# Reading a Mixed Surface: A Nanobody Against a Bacterial HEPN Domain

The target is a HEPN domain-containing protein from Bacteria, and the binder is a nanobody, a single antibody domain that meets its target mainly through three loops, CDR1, CDR2 and CDR3. The chemical problem is a surface of mixed character. Greasy patches that favor burial lie beside lysines, arginines and acids that favor water unless they are given a partner. A good binder must fill the first and satisfy the second.

No binding was measured here: the structures and the verdicts on every change are all computed.

Target sequence: MGVAEAMYEKGKYTYALFVGHLSLEKLLKALVVKTTQKHAPYTHSLPLLADKSGIQIPKKTIKSLARFMEFHFEARYPDEQQNFYKKCTKKFATKKLQEIREAFIWLKERL

Starting nanobody: QVQLQESGGGLVQAGGSLRLSCAASGQYVYAIDMGWFRQAPGKEREFVALIRSLDDSTYYADSVQGRFTISRDNAETTVYLQMNSLKPEDTAVYYCAASFDLSGPRPSGFQYWGQGTQVTVSS

The predicted pose of the binder on its target:
Amino acid sequence: MGVAEAMYEKGKYTYALFVGHLSLEKLLKALVVKTTQKHAPYTHSLPLLADKSGIQIPKKTIKSLARFMEFHFEARYPDEQQNFYKKCTKKFATKKLQEIREAFIWLKERL
Amino acid sequence: QVQLQESGGGLVQAGGSLRLSCAASGQYVYAIDMGWFRQAPGKEREFVALIRSLDDSTYYADSVQGRFTISRDNAETTVYLQMNSLKPEDTAVYYCAASFDLSGPRPSGFQYWGQGTQVTVSS
């Protein structure tokens, strides 16, 4: 999360959200390893990792994790990438980064 | 593990309507992207419609735009395809598909598939 916040302070909003999303991916993979004692699956899907973690996760948080998949923009369709770049203003990034922090804190407390 | 169950296929006259349903079961299915594909005999499976879990935005193939409508129920686990103004060229097996990690409206972007339901449009 620290790198994501540094990118945000520099005005690199798309990269701040991408890095914030990766922080959640790494955290969810750590939760999978903790709960299963097995290697985390090779995937970028936050909802799939949440399912494999075995942790009871509220519907609101799961829906947020699904929405954060938009920030993995290199894996998106070209039109989805362009739409994300256009809508990723400071206001949008501020709101989404706060949602990422909230999900991160919630999940971290279960690590 | 997501399972998809289609229903609503059948025989209909040209100009008629059908409504297909796809019920998703499994964990976190209310956050899954869902869509429809179809395959006519001797042809490749083609995209028909998609509804995104992110914001319920919808996408359609050009051949069905304005005639077909995809929607999701309030519980977000069942997706419908309302097919109006049906033509003989709409005859195909219609497949429900879903993904947590969708990268495009191509078949390779979907993780889960139903068994398919036959739609036959007679002239």

Residues are numbered sequentially along each chain, so the nanobody numbers follow no antibody scheme.

In the starting model, CDR1 places binder Tyr28 against target Ala50, Asp51 and Ile62, and binder Tyr30 against target Lys59, Ile62 and Lys63. In CDR2, binder Arg52 forms a salt bridge with target Glu80, although target Arg76, of like charge, is close by. In CDR3, binder Phe100 covers target Pro47. Each trial below is compared with the current lead, the best design so far.

## Trial 1: L54P

This substitution in CDR2 is superior by the score, and P54 joins the current lead. Binder Leu54 rests on target Arg67; Pro54 rests on both Arg67 and Ala66. Nearby, binder Tyr59 gains contact with target Tyr77 and a hydrogen bond to Glu80, while binder Leu102 loses a backbone hydrogen bond to target Arg76. The likely reason is that compact, nonpolar proline suits this spot and lets its neighbors engage.

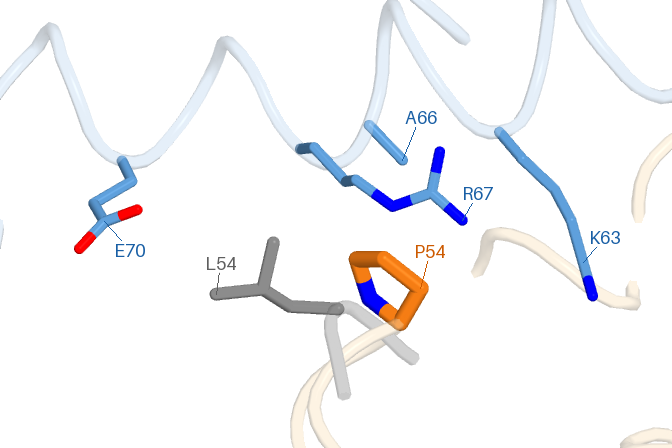
Close-up of L54P, with the old side chain gray, the new one orange, and target Lys63, Ala66, Arg67 and Glu70 blue. In every panel, a dashed line is a polar contact in that particular model; a bond that most other predictions lack is treated as absent in the text.

## Trial 2: R52G + P105K

By the score, this pair is inferior to the current lead, which stands. In the lead, binder Arg52 in CDR2 contacts target Arg76 and Glu80 and holds a salt bridge with Glu80, while binder Pro105 in CDR3 lies against target Tyr77. The variant's own placement is not predicted reliably. Glycine has no side chain with which to keep the salt bridge, which probably hurts, but the trial cannot separate that loss from the effect of P105K.

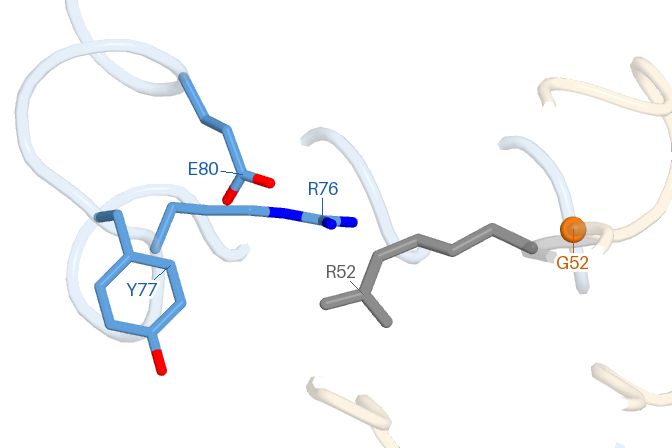
Close-up of R52G, with target Arg76, Tyr77 and Glu80.

## Trial 3: S53K + D55G + D101S

The triple substitution is neither superior nor inferior by the score, so it is not carried forward. Binder Lys53 in CDR2 gains a hydrogen bond from its backbone to target Arg76. Binder residue 55 has no steady contact before or after, and residue 101 in CDR3 makes only slight contact with target Thr43 and Ser45 either way. Elsewhere, binder Ala31 gains contact with target Pro47, but the framework residue Glu76 loses its salt bridge with target Lys63. Gains and losses may simply offset each other.

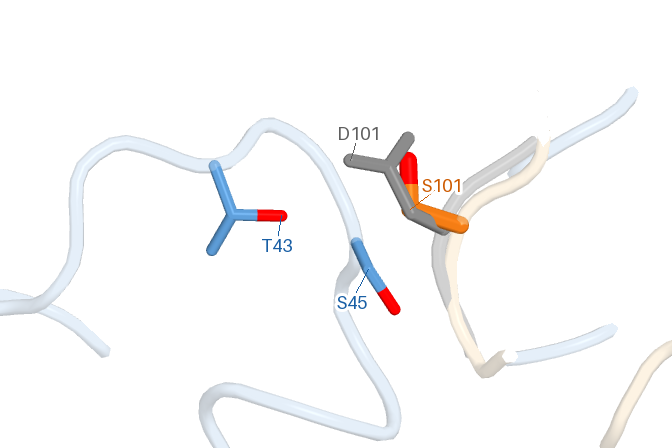
Close-up of D101S, with target Thr43 and Ser45.

## Trial 4: Y28R + Y112D

Far inferior by the score, this pair leaves the current lead in place. In the lead, binder Tyr28 in CDR1 covers target Ala50, Asp51 and Ile62, and its side chain hydrogen-bonds to the backbone of target Ile57. Binder Tyr112 in CDR3 only grazes target Leu48. No trustworthy pose emerges for the variant. Arginine lacks tyrosine's aromatic ring, a plausible cause of the loss, though Y112D may share the blame.

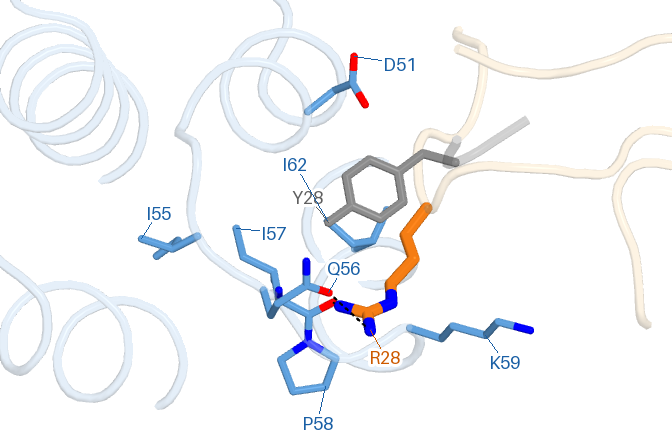
Close-up of Y28R, with target Asp51, Ile55, Gln56, Ile57, Pro58, Lys59 and Ile62.

## Trial 5: I32L

This single substitution in CDR1 is far inferior by the score, and the current lead keeps Ile32. That residue has no steady contact with the target, and the model of the variant is too uncertain to show what changes. Isoleucine and leucine are similar in size and both are nonpolar, so the contacts leave the size of this drop unexplained.

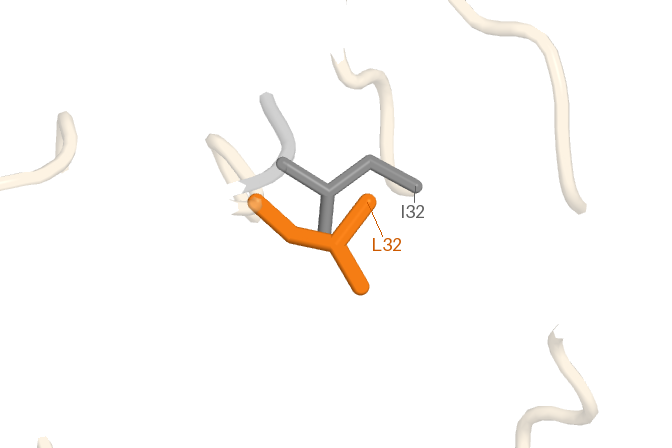
Close-up of I32L, where no target residue is close enough to be drawn.

## Trial 6: Y30T + L50T + F100L

The score makes this triple far inferior, and none of it is kept. In the lead, binder Tyr30 lies on target Lys59, Ile62 and Lys63. Binder Leu50 in CDR2 makes slight contact with target Tyr77. Binder Phe100 covers target Pro47 and Leu48 and hydrogen-bonds through its backbone to target Ser45. The variant cannot be placed with confidence. It gives up two aromatic rings at the interface, a probable cause, but the three changes cannot be ranked against one another.

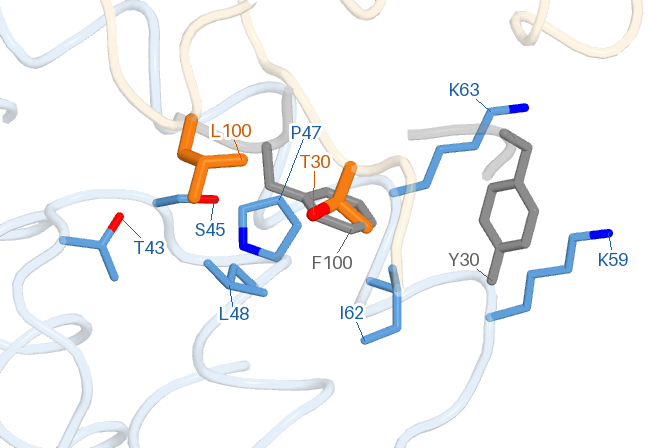
Close-up of F100L and Y30T, with target Thr43, Ser45, Pro47, Leu48, Lys59, Ile62 and Lys63.

## Trial 7: Y28N + Y30E

With both CDR1 tyrosines replaced, the design is inferior by the score, and the current lead stays. The lost residues are the ones that cover target Ala50, Asp51 and Ile62 (binder Tyr28) and target Lys59, Ile62 and Lys63 (binder Tyr30). The variant has no dependable pose. Glutamate at 30 might seem a good match for the two target lysines, yet any attraction of opposite charges evidently does not make up for what the pair loses.

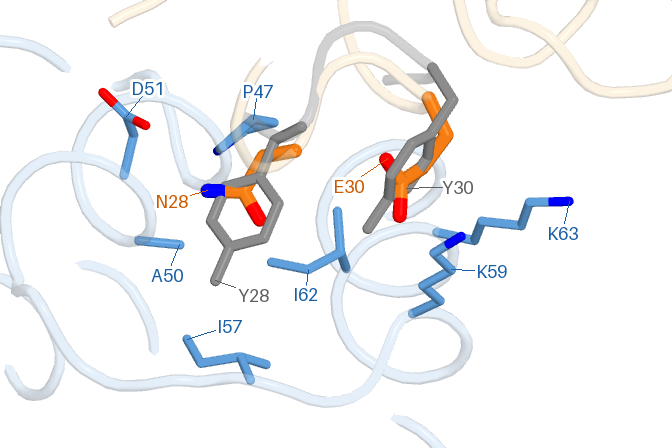
Close-up of Y28N and Y30E, with target Pro47, Ala50, Asp51, Ile57, Lys59, Ile62 and Lys63.

## Trial 8: Y28I + Q111Y

This pair is far inferior by the score, so Tyr28 and Gln111 remain. Binder Gln111 in CDR3 has only slight contact with target Leu48, whereas Tyr28 has its broad contact and its hydrogen bond to the backbone of target Ile57. The variant's pose is again unreliable. Isoleucine is nonpolar but has no hydroxyl group, so it cannot replace that side-chain hydrogen bond; this may be part of the cost, with the share of Q111Y unknown.

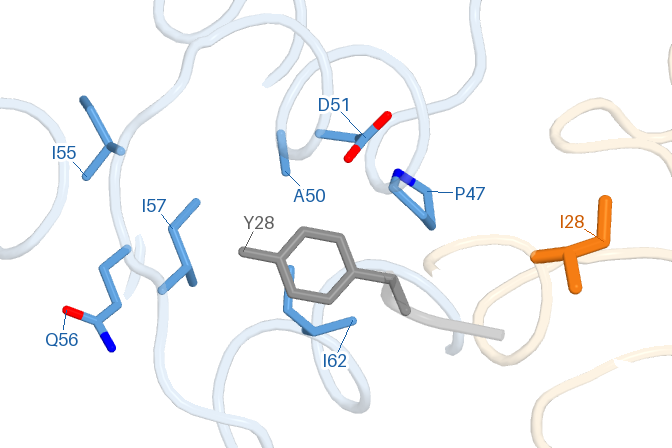
Close-up of Y28I, the variant laid onto the earlier design's pose, with target Pro47, Ala50, Asp51, Ile55, Gln56, Ile57 and Ile62.

## Trial 9: A31F

Alone in its trial, this CDR1 substitution is far inferior by the score, and Ala31 is retained. The alanine lightly touches target Pro47, Ile62 and Ala66. The model does not settle on a pose for the phenylalanine variant. Since the old residue is small and already near the target, the likeliest explanation is that a large ring does not fit there.

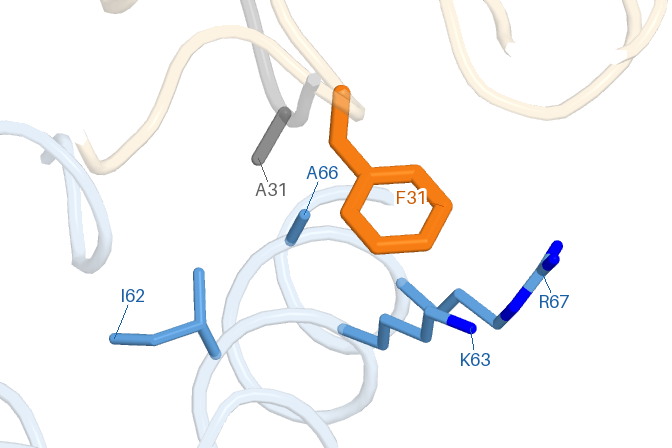
Close-up of A31F, with target Ile62, Lys63, Ala66 and Arg67.

## Trial 10: S57R + F100I

The pair is inferior by the score and is set aside. Binder Ser57 in CDR2 has no steady contact in the current lead, while Phe100 covers target Pro47 and Leu48 and makes its backbone hydrogen bond to Ser45. No confident model of the variant is available. Isoleucine is nonpolar but not aromatic and covers less surface than phenylalanine, which may explain the drop, unless S57R causes it.

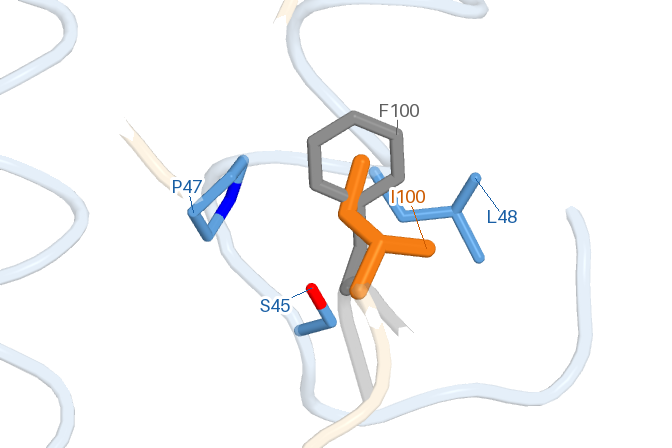
Close-up of F100I, with target Ser45, Pro47 and Leu48.

## Trial 11: D55G + D101S + L102G

This combination is superior by the score, and all three substitutions enter the current lead. Binder residue 55 still has no steady contact, and Ser101 only brushes target Ser45 and Met69. Binder Leu102 lies on target Met69 and Arg76, but Gly102 barely reaches Ala75 and Arg76. The design therefore improves while losing contact, which the contacts cannot explain. D55G and D101S made no net difference alongside S53K in Trial 3, but no variant isolates L102G.

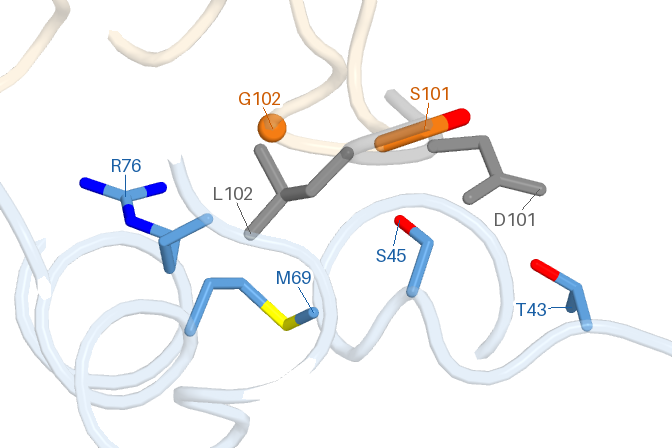
Close-up of L102G and D101S, with target Thr43, Ser45, Met69 and Arg76.

## Trial 12: I32L + S53K

Far superior by the score, this pair is carried forward. Binder Leu32, like Ile32, has no steady target contact, while Lys53 gains a backbone hydrogen bond to target Arg76. In addition, binder Gln27 now hydrogen-bonds to target Asp51, and binder Ala31 rests on target Pro47. I32L alone was far inferior in Trial 5, on an earlier lead. Either the partner or the changed background must matter, and the contacts do not say which.

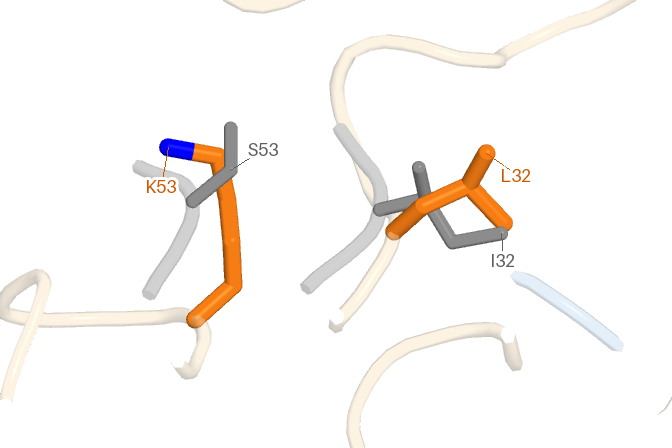
Close-up of S53K and I32L, where no target residue is close enough to be drawn.

## Trial 13: A31Y

By the score, tyrosine at position 31 is far inferior, and the current lead keeps its alanine. Ala31 now rests on target Pro47, and the variant yields no reliable pose. Tyrosine adds a hydroxyl group to the ring tried in Trial 9, and the result is just as poor. Size is the feature the two failures share, so lack of room remains the simplest inference.

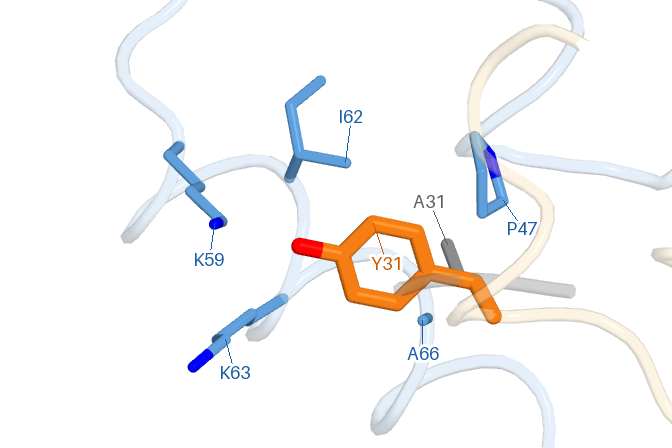
Close-up of A31Y, with target Pro47, Lys59, Ile62, Lys63 and Ala66.

## Trial 14: G102H

The histidine variant is inferior by the score, so Gly102 stays. The glycine grazes target Thr43, Ser45 and Met69; His102 finds no steady contact at all. Around it, binder Phe100 loses contact with target Asp51 but gains a backbone hydrogen bond to Ser45, while binder Ser101 loses its own backbone bond to that same serine. A bulkier residue at 102 probably disturbs its neighbors without earning anything itself.

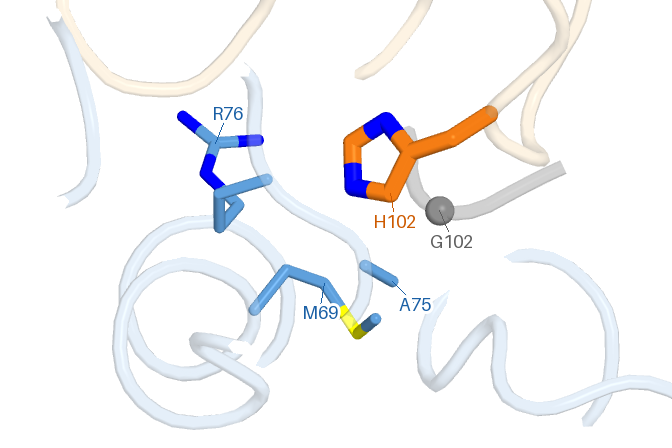
Close-up of G102H, the old binder laid onto the new pose, with target Met69, Ala75 and Arg76.

## Trial 15: S99E + Q111D

Both substitutions are in CDR3, and together they are superior by the score, so both join the current lead. Binder residue 99 has no steady target contact as serine or as glutamate. Binder Gln111 lies on target Leu48, and Asp111 gives that contact up. Nothing in the contacts accounts for the gain, nor can it be divided between the two.

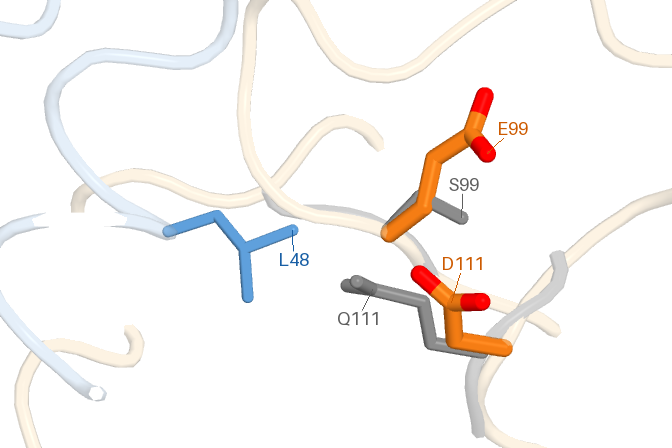
Close-up of Q111D and S99E, with target Leu48.

## Trial 16: K53Q + Y59Q

This CDR2 pair is inferior by the score, and Lys53 and Tyr59 are kept. Gln53 preserves the backbone hydrogen bond to target Arg76 and adds contact with Ala66. Tyr59 contacts target Tyr77 and Asp79 and hydrogen-bonds to Asp79 and Glu80, whereas Gln59 keeps only the contact with Tyr77. The losses at 59 look like the more probable cause, although the two were not tested separately.

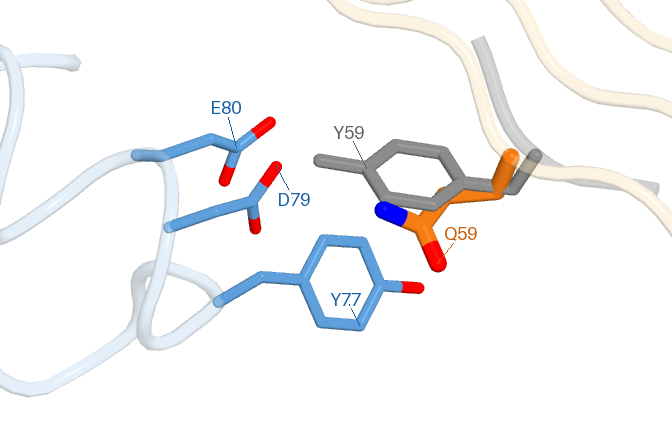
Close-up of Y59Q, with target Tyr77, Asp79 and Glu80.

## Trial 17: Y28F + P54W

The pair is far inferior by the score, and the current lead is unchanged. Tyr28 has its usual contacts and its hydrogen bond to the backbone of target Ile57. Pro54 touches target Arg67, Glu70 and Arg76 and forms a backbone hydrogen bond to Arg76. The variant's pose is not credible. Phenylalanine keeps the ring but lacks the hydroxyl group, so it cannot make the side-chain hydrogen bond. That may contribute, as may the bulk of tryptophan.

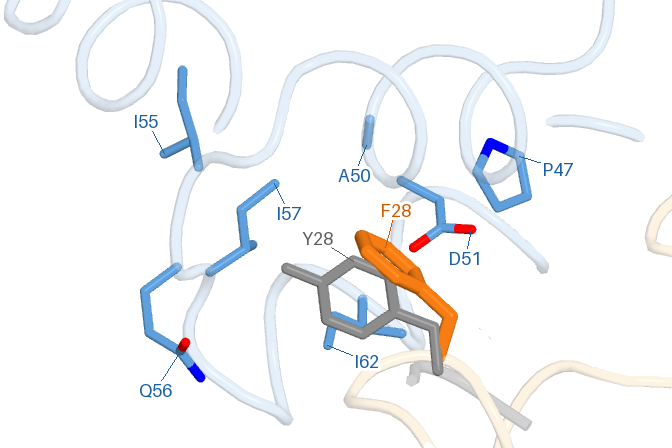
Close-up of Y28F, with target Pro47, Ala50, Asp51, Ile55, Gln56, Ile57 and Ile62.

## Trial 18: Y28T + Y30F + S103T

Once more the score puts the variant far below the current lead: it is far inferior, and nothing is adopted. Tyr28 and Tyr30 make their established CDR1 contacts, and binder Ser103 in CDR3 only grazes target Thr43, Ser45 and Leu48. The model offers no secure pose. Threonine at 28 is small and has no ring, a likely weakness, but Y30F and S103T cloud the reading.

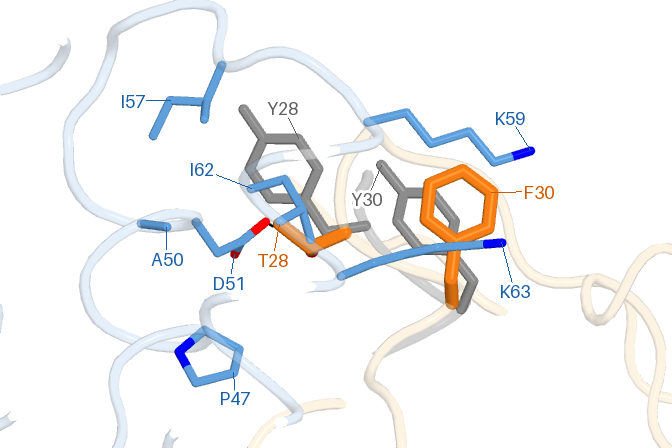
Close-up of Y28T and Y30F, with target Pro47, Ala50, Asp51, Ile57, Lys59, Ile62 and Lys63.

## The best design

The lead set in Trial 15 is the overall best, and by the score it is far superior to the starting nanobody. It carries I32L, S53K, L54P, D55G, S99E, D101S, L102G and Q111D.

Final nanobody: QVQLQESGGGLVQAGGSLRLSCAASGQYVYALDMGWFRQAPGKEREFVALIRKPGDSTYYADSVQGRFTISRDNAETTVYLQMNSLKPEDTAVYYCAAEFSGSGPRPSGFDYWGQGTQVTVSS

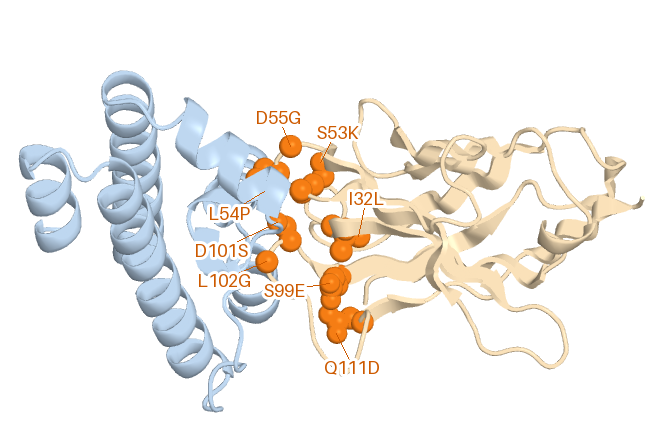
The whole final complex, target pale blue and binder pale orange, with the side chains that differ from the start as orange spheres.

## What this target wants from a binder

The predictions favor aromatic residues in CDR1. Tyr28 covers target Ala50, Asp51 and Ile62 and bonds to the backbone of Ile57; arginine, asparagine, isoleucine, phenylalanine and threonine all appear in losing designs. Tyr30 covers Ile62 between two lysines, and threonine, glutamate and phenylalanine fare no better. Every one of those trials changed something else too, so the case for each tyrosine is consistent rather than proven. Between them, position 31 should stay small: phenylalanine and tyrosine each failed there alone, the clearest warning in the series.

CDR2 meets the charged side of the site. Arg52 pairs with target Glu80, and Tyr59 bonds to Asp79 and Glu80; replacing either coincided with a loss, though always with a partner change. Proline at 54 has direct support from a trial of its own. Lysine at 53 is compatible with the best design, but its separate value is unsettled.

In CDR3, a large aromatic residue at 100 appears to suit target Pro47 and Leu48, since leucine and isoleucine both featured in losing combinations. Glycine at 102 is preferred to histidine, and serine at 101 is at least tolerated.

What to avoid, then, is bulk at 31, and probably at 102, along with trading the contact-making tyrosines for smaller or charged side chains. Some gains remain unexplained, notably those that came with changes at 32, 99 and 111, where the final residues have no steady contact. They are better treated as features of this particular design than as rules.